The target was a DUF465 domain-containing protein from Pseudomonadales.

Target sequence: MTAAQSQLTQDFPEKNMLLQKLRQENPAFALQAEEYESLSQRIASGEGVDSATLAALKQEQANLKNDIARQLKHASGSCCGGCGG

Starting minibinder sequence: SEMEATRAVIRLLERAARSKSPERIADNIRRIHNIGRAAGPRAYMTYRMTVRMVIMMIERKAQ

The predicted pose of the binder on its target:
């Protein structure tokens, strides 16, 4: 957080500009991104950490990551994969 | 309908809240996500709220 590193920036480094665009243009995406970041901070801090709680947090984080990745691909538009431009 | 998906999600989260097994909790939450994604964006929002509530319940029991 203080290092200006977010989990989304780490997970999708090639898509940082698209992430910022979607967060500005799409409130539902912005909320989803905030949830993902919040879960990541809880996991890293270890707050309230028994194995059951941690497993739940990690699984929800993975779920949100997958949804974000899917929305990034959709928002990329005509790009069908690869960067062959 | 989205109400049917919502009920299924709530039941799976209640099962996750009762479980003490980290593996089973993670699996239930993964299944809930798949149901919510298949049911559409409105069901997805409901599942996220319910998962947060279940995580709070699990955390409370661990205290």
């Amino acid at each position: 957080m203080t290092a200006a590193q977010s989990q989304l920036t780490q997970d999708f480094p090639e898509k940082n500009m698209l992430l910022q665009k979607l967060r500005q243009e799409n409130p539902a995406f912005a909320l989803q991104a905030e949830e993902y970041e919040s879960l990541s901070q809880r996991i890293a801090s270890g707050e309230g950490v028994d194995s059951a709680t941690l497993a739940a947090l990690k699984q929800e984080q993975a779920n949100l990551k997958n949804d974000i990745a899917r929305q990034l691909k959709h928002a990329s538009g005509s790009c069908c994969g690869g960067c062959g431009g | 309908s989205e109400m049917e998906a919502t009920r299924a999600v709530i039941r799976l989260l209640e099962r996750a809240a009762r479980s003490k097994s980290p593996e089973r909790i993670a699996d239930n939450i993964r299944r809930i996500h798949n149901i919510g994604r298949a049911a559409g964006p409105r069901a997805y929002m409901t599942y996220r709220m319910t998962v947060r509530m279940v995580i709070m319940m699990i955390e409370r029991k661990a205290q």

All structures and outcomes described here were predicted by computation, and none was measured in an experiment.

## Variant 1: A62N

Binder Ala62, near the end of helix 3, rested against Asp50 in a target loop. Changing it to asparagine was predicted to leave the stability of the complex about the same, so the starting design remained the current lead. Asn62 lay against the same aspartate, and its amide apparently found no useful hydrogen bond there.

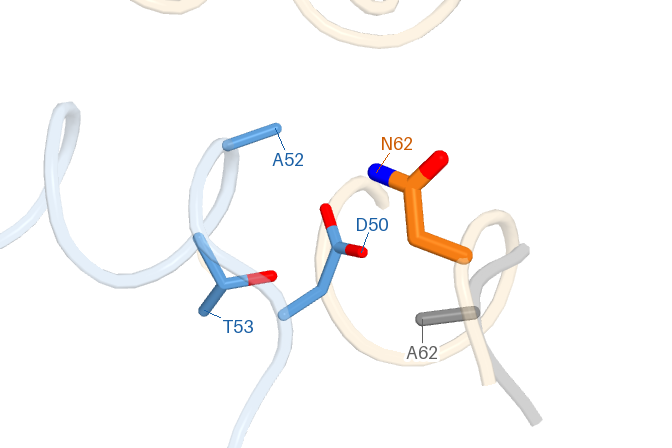
A62N is shown near target Asp50, Ala52 and Thr53, with the old side chain in gray, the new one in orange and target residues in blue. The close-ups each come from a single predicted structure, whose polar contacts are dashed; a bond that most other predictions lack is treated as absent in the text.

## Variant 2: P22A, H33M and Y47F

In binder helix 2, Pro22 packed against target Ser51 and Ala52, while His33 lay against Asn63 and Asp67, hydrogen bonding to the backbone of the first and to the second. Binder Tyr47, in helix 3, only grazed target Glu60. Together, the three changes were predicted to destabilize the complex severely and were dropped.

No reliable binding arrangement emerged. Methionine cannot reproduce the histidine's hydrogen bonds, which is a plausible cause, but the proline ring and tyrosine hydroxyl were lost at the same time.

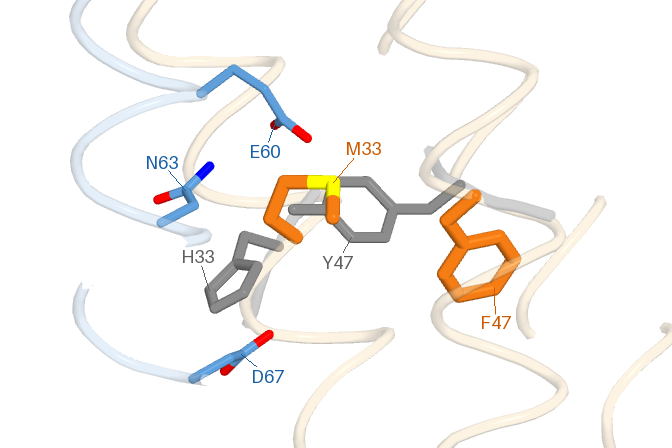
H33M and Y47F are overlaid on the lead's pose beside target Glu60, Asn63 and Asp67.

## Variant 3: Y44G, R52A and A62Y

All three changes fell in binder helix 3. Tyr44 hydrogen bonded to target Gln32 and Asp67, Arg52 brushed target Glu35, and Ala62 met target Asp50. The prediction was a large destabilization, and the current lead stood.

The variant could not be placed on the target with confidence. Glycine removes the tyrosine's contacts and tends to loosen a helix, although the lost charge at position 52 or the bulk at position 62 may also have contributed.

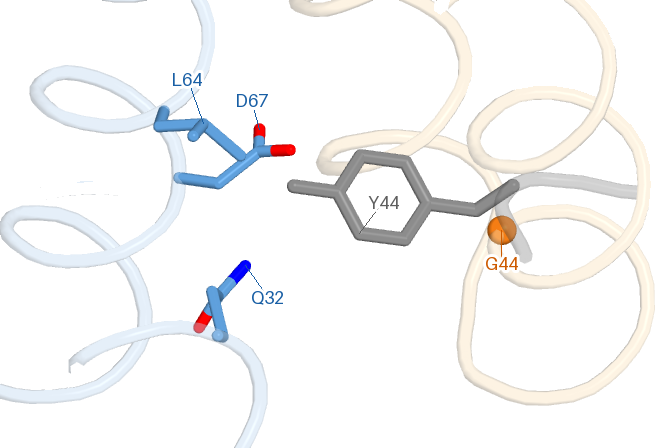
Y44G is superimposed on the lead's pose near target Gln32, Leu64 and Asp67.

## Variant 4: A26G and E59A

Binder Ala26 packed against target Gln59, and binder Glu59 formed a salt bridge with target Arg42 while resting on Thr53. Trimming both side chains was predicted to destabilize the complex greatly, so neither change was kept.

The bound position was too uncertain to read new contacts from it. Loss of the salt bridge is a reasonable explanation, as is a more flexible helix 2 with glycine in it, and this variant did not separate the two.

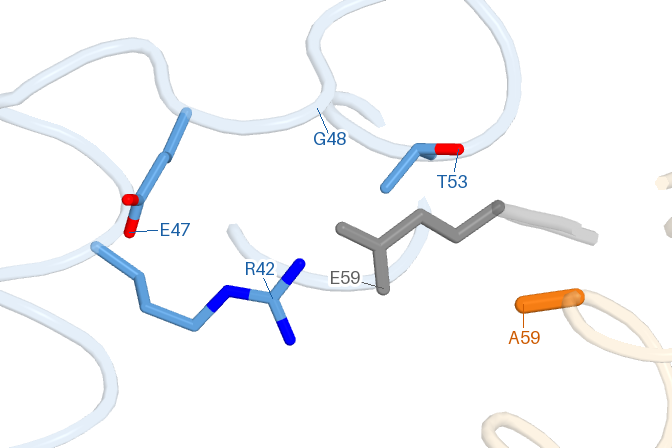
E59A is laid onto the lead's pose with target Arg42, Glu47, Gly48 and Thr53.

## Variant 5: Y44L and K61R

Leucine replaced binder Tyr44, the hydrogen-bond partner of target Gln32 and Asp67, and arginine replaced binder Lys61, which had no persistent contact with the target. This pair was predicted to stabilize the complex, and the variant became the current lead.

Leu44 only skimmed target Asp67, and Arg61 just reached target Ala52. Elsewhere, binder His33 and Arg48 lost their packing against target Asp67 and Glu35, respectively. These contacts did not explain the gain. Both new residues suit helices and may have steadied helix 3, but neither could be credited alone.

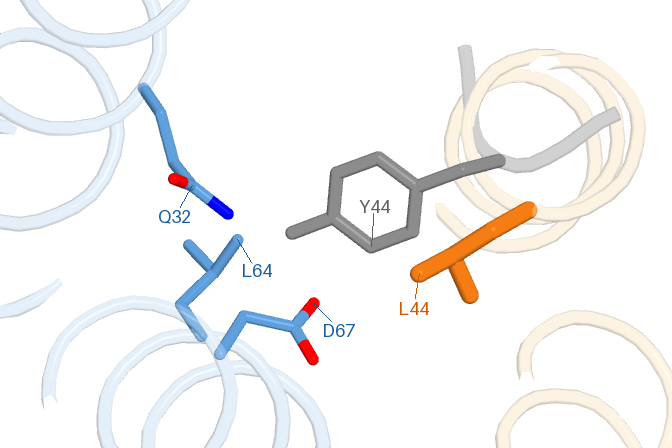
Y44L is shown beside target Gln32, Leu64 and Asp67.

## Variant 6: I55L, I58L and A62S

Along binder helix 3, Ile55 sat against target Ala56 and Leu57, Ile58 against target Ala52, and Ala62 against target Asp50. Changing all three was predicted to destabilize the complex, and the variant was set aside.

Leu55 kept its partners and added target Glu60. Leu58 shifted onto target Thr53, making a backbone hydrogen bond, and Ser62 stayed on Asp50. The contacts offered no clear cause, though leucine's different branching or serine's weaker preference for helices may have carried a cost.

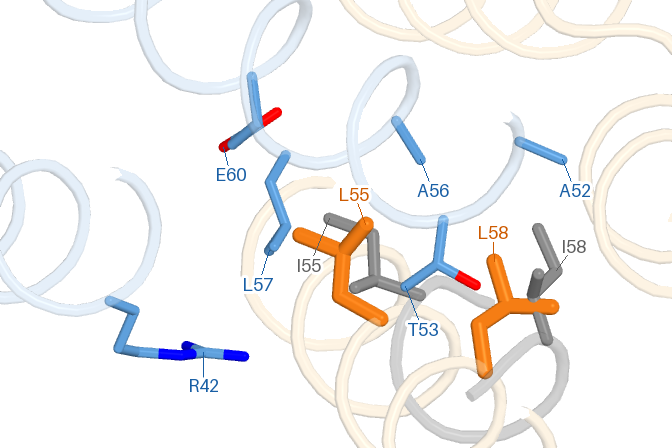
I55L and I58L appear with target Arg42, Ala52, Thr53, Ala56, Leu57 and Glu60.

## Variant 7: I58L

Here binder Ile58, which packed against target Ala52, was changed alone. Predicted stability was essentially unaltered, and the current lead kept isoleucine. Leu58 made glancing contacts with target Ala52, Thr53 and Ala56. Its neutrality suggested that the preceding loss came from I55L, A62S or the combination of changes.

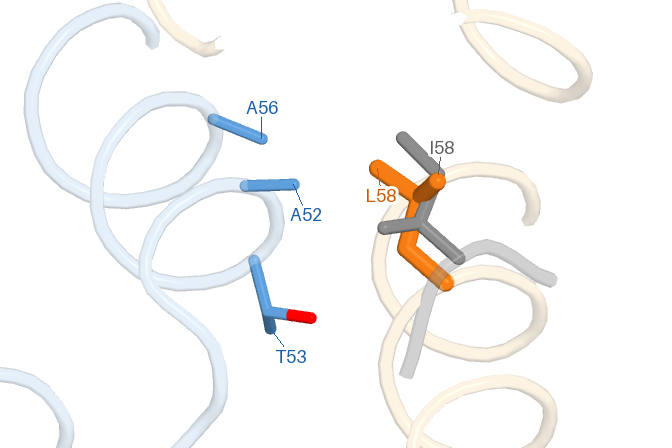
I58L is shown with target Ala52, Thr53 and Ala56.

## Variant 8: E59V and A62E

Valine replaced binder Glu59, which paired with target Arg42 and touched Thr53, while glutamate replaced binder Ala62 next to target Asp50. A strong destabilization of the complex was predicted, and both changes were discarded.

No dependable bound structure was obtained. Electrostatics may account for this, since valine cannot form the salt bridge and Glu62 would bring a negative charge close to an aspartate.

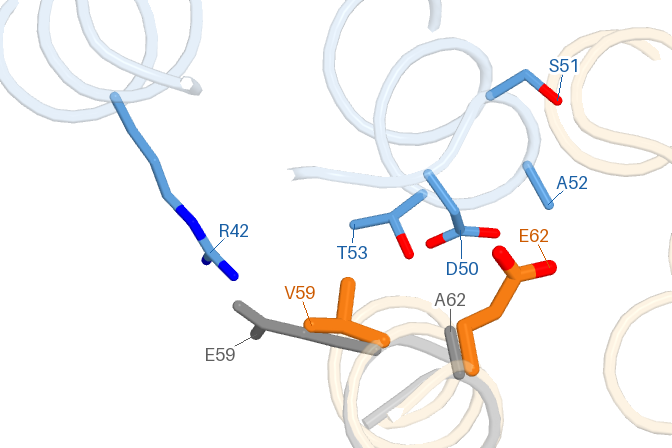
E59V and A62E are overlaid on the lead's pose near target Arg42, Asp50, Ser51, Ala52 and Thr53.

## Variant 9: K20H

Lys20 lay in a binder loop and made no lasting contact with the target. Histidine there was predicted neither to stabilize nor to destabilize the complex appreciably, and it was not adopted. His20 also stayed clear of the interface, which probably explains the indifference. A salt bridge between binder Arg48 and target Glu60 disappeared without evident cost.

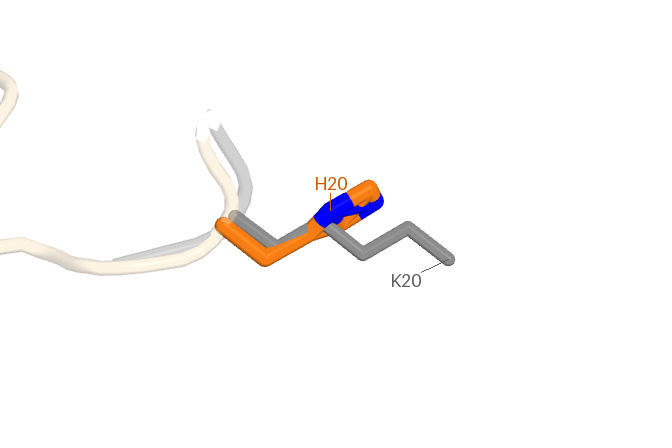
K20H is shown with no target residue close enough to be drawn.

## Variant 10: P22N and R61K

Binder Pro22, seated on target Ser51 and Ala52, became asparagine, and binder Arg61, in light contact with Ala52, returned to lysine. These changes were predicted to destabilize the complex sharply and were not carried forward.

The binder's placement became uncertain. Because the starting design had held a defined interface with Lys61, suspicion fell mainly on the loss of proline, whose rigid ring may both shape the start of helix 2 and fit the small target residues. P22N was not tested alone, however.

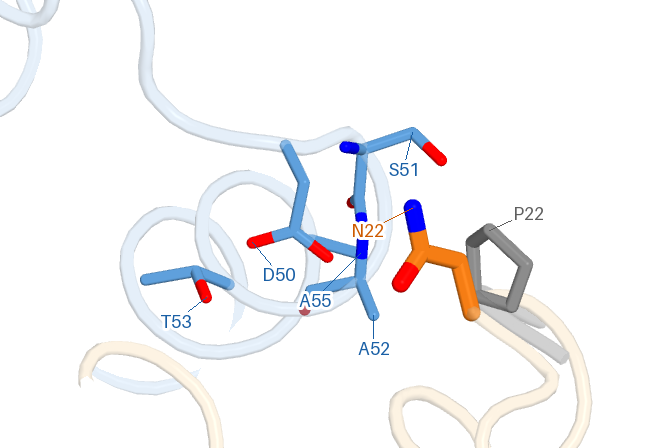
P22N is superimposed on the lead's pose beside target Asp50, Ser51, Ala52, Thr53 and Ala55.

## Variant 11: V51A and R52N

In the current lead, binder Val51 lightly touched target Glu60, and binder Arg52 formed a salt bridge with target Glu35. Shortening both was predicted to destabilize the complex, so the lead was retained.

Ala51 and Asn52 each made only marginal contact with Glu60, and the bridge from position 52 was gone. A short, neutral amide is probably a poor substitute for arginine on this acidic surface, although the smaller side chain at position 51 may have shared responsibility.

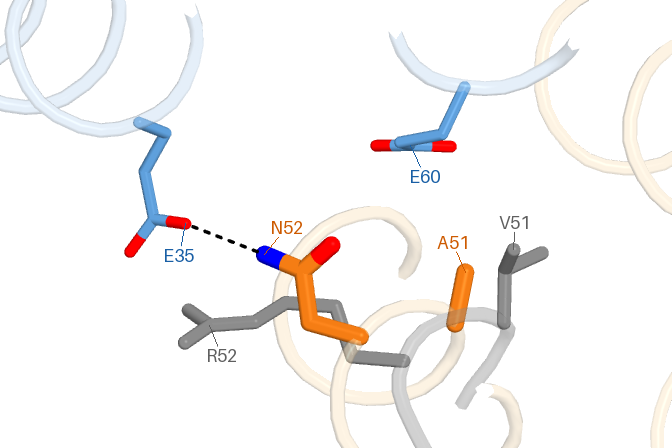
R52N and V51A appear with target Glu35 and Glu60.

## Variant 12: P22S and E59Q

Serine took the place of binder Pro22, which met target Ser51 and Ala52. Glutamine took that of binder Glu59, which bridged to target Arg42 and lay on Thr53. The pair was predicted to destabilize the complex markedly and was rejected.

No trustworthy docking arrangement was found. Glutamine preserves glutamate's size but lacks its charge, so the result was consistent with a need for the salt bridge. It was equally consistent with a need for Pro22.

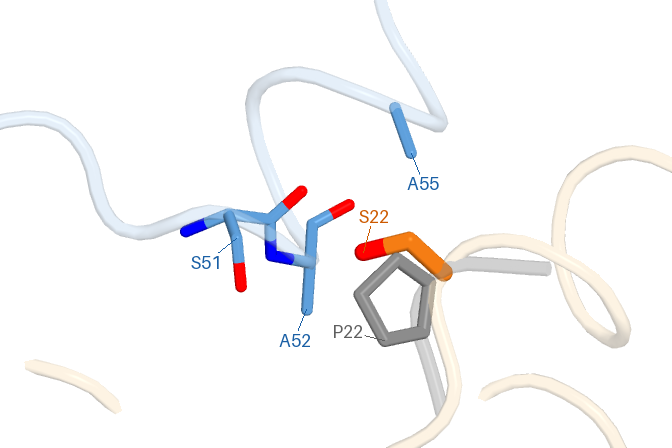
P22S is laid onto the lead's pose with target Ser51, Ala52 and Ala55.

## Variant 13: I32A

Ile32, in binder helix 2, had no regular contact with the target. Its change to alanine was predicted to stabilize the complex, and this variant became the current lead.

Ala32 made no steady contact either, but binder Tyr47 now packed against target Glu60 and hydrogen bonded to Glu60 and Asn63. Meanwhile, binder Arg48 lost its salt bridge to target Glu35, and binder Ile55 lost its packing on target Ala56. The smaller side chain may have let the binder's helices settle differently, bringing Tyr47 into use.

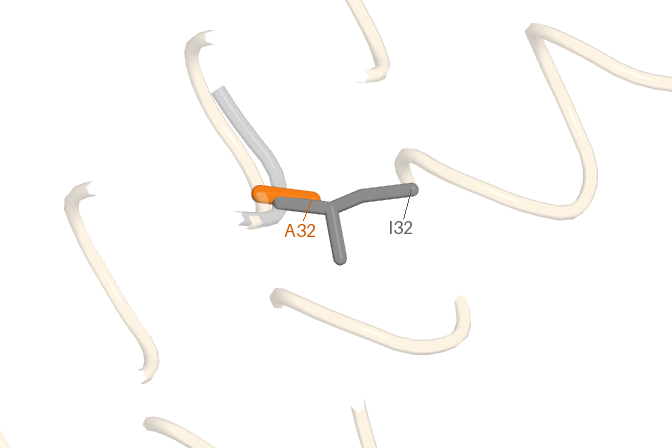
I32A is shown without target residues, none being near enough to draw.

## Variant 14: R30N, L44Y and R48F

Binder Arg30 lay against target Gln59, and binder Leu44 by now had no consistent partner. Binder Arg48 formed salt bridges with target Glu60 and Asp67 and touched Leu64. The three changes together were predicted to stabilize the complex, and all passed into the current lead.

Asn30 stayed on Gln59. The restored Tyr44 packed against and hydrogen bonded to target Gln32 and Asp67, while Phe48 nestled among target Leu31, Gln32, Glu35 and Leu64. Binder Val51, Arg52 and Ile55 also gained packing on target Glu60, Glu35 and Ala56, respectively. An aromatic ring covering the leucines plausibly offered more than the arginine's salt bridges had, but the contribution of each change remained unresolved.

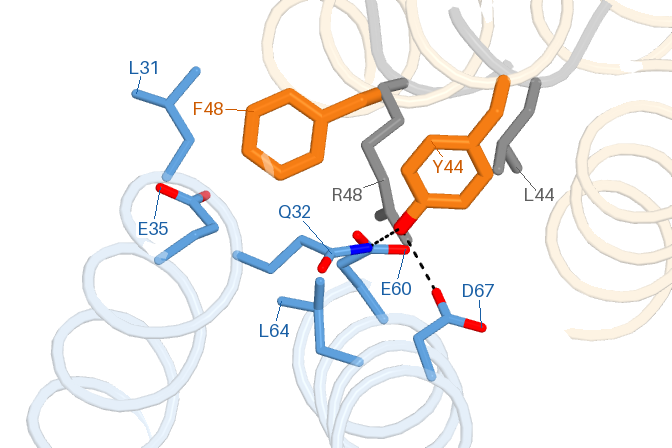
R48F and L44Y are shown among target Leu31, Gln32, Glu35, Glu60, Leu64 and Asp67.

## Variant 15: Y47H, F48H and A62R

Histidines replaced binder Tyr47, which hydrogen bonded to target Glu60 and Asn63, and binder Phe48, which covered the patch around target Leu31 and Leu64. Binder Ala62, beside target Asp50, became arginine. The combination was predicted to destabilize the complex severely and was abandoned.

Both histidines hydrogen bonded to Glu60, but His47 no longer reached Asn63, and His48 retained only Leu64 from its former patch. Arg62 rested on Asp50 without a salt bridge. Binder His33, Tyr44 and Arg52 each lost some packing too. The smaller, more polar rings probably could not sustain the close fit of this region.

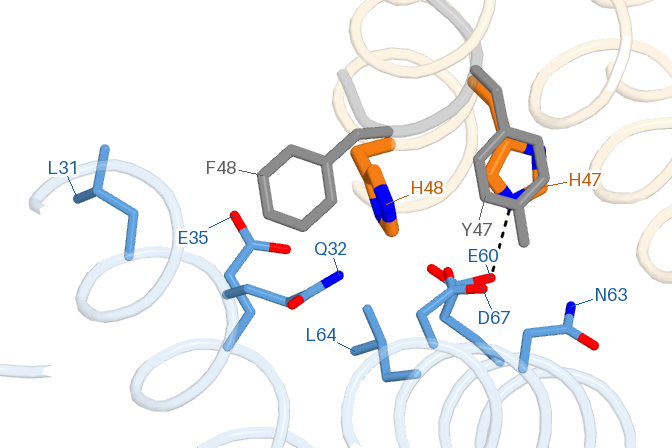
F48H and Y47H appear with target Leu31, Gln32, Glu35, Glu60, Asn63, Leu64 and Asp67.

## Variant 16: A62E

Binder Ala62, still against target Asp50, was changed to glutamate alone. The complex was predicted to be about as stable as before, and alanine stayed.

Glu62 packed against Asp50 despite their like charges, while binder Pro22 lost contact with target Ala52. Water may screen the repulsion so near the chain's end. This tolerance pointed to E59V as the likelier source of the loss in variant 8, although the lead had since changed.

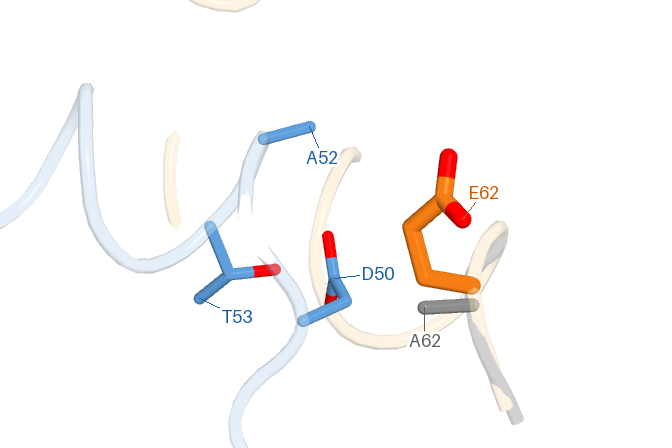
A62E is shown near target Asp50, Ala52 and Thr53.

## Variant 17: I58L

Binder Ile58 now packed against both target Ala52 and Thr53, and leucine was tried in this setting. It made no appreciable difference to predicted stability, leaving the current lead in place. Leu58 rested on Thr53 and formed a backbone hydrogen bond to it, while both it and binder Pro22 gave up packing on Ala52. The gain and losses may have roughly cancelled.

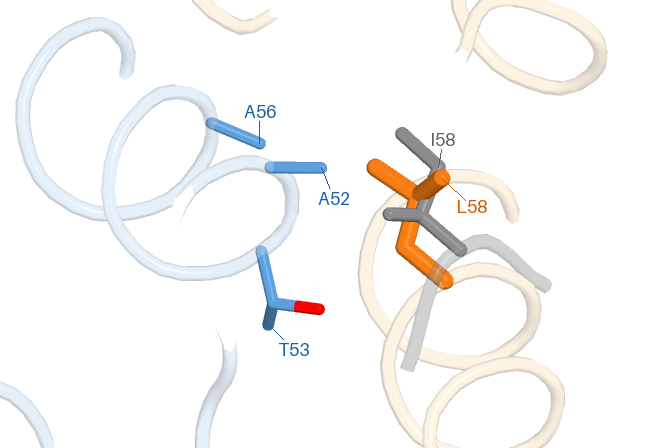
I58L appears beside target Ala52, Thr53 and Ala56.

## The final design and the target's preferences

The best design overall was variant 14: SEMEATRAVIRLLERAARSKSPERIADNINRAHNIGRAAGPRAYMTYFMTVRMVIMMIERRAQ

It differed from the start by R30N, I32A, R48F and K61R, position 44 having returned to tyrosine. Its complex was predicted to be far more stable than the starting one, with a confidently modelled interface.

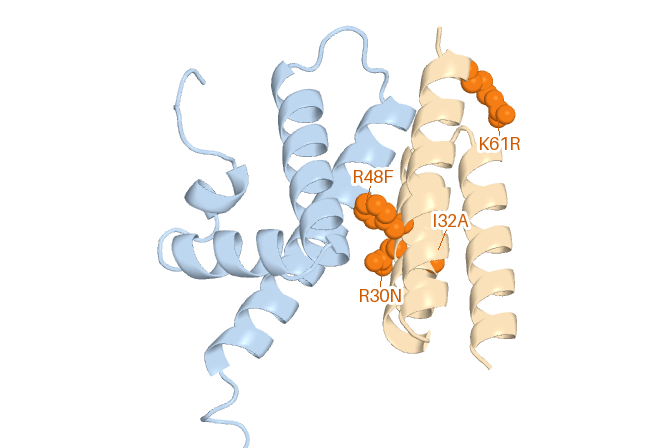
The whole final complex is shown with the target in pale blue, the binder in pale orange and the side chains that differ from the start as orange spheres.

The predictions favored a binder that laid two helices along the target's largely helical surface. On helix 2, this meant a rigid Pro22 against target Ser51 and Ala52, nonpolar Ile25, Ala26 and Ile29 along target Ala52, Ala56 and Gln59, and His33 hydrogen bonding to target Asp67. Away from the interface, alanine was preferred to isoleucine at binder position 32.

On helix 3, the favored arrangement put Phe48 over target Leu31 and Leu64, flanked by Tyr44 bonding to target Gln32 and Asp67 and Tyr47 bonding to target Glu60 and Asn63. Binder Val51, Ile55 and Ile58 supplied aliphatic packing. Complementary charges completed the surface, with binder Arg52 facing target Glu35 and binder Glu59 facing target Arg42. Binder positions 20, 58 and 62 tolerated the single changes tried.

The predictions disfavored every variant that removed Pro22 or the charge of Glu59 or Arg52 from the binder, as well as those carrying methionine at 33, glycine at 26 or 44, or histidines at 47 and 48. Each of those changes came with others, so they are best treated as risks to avoid whose individual costs remain unknown.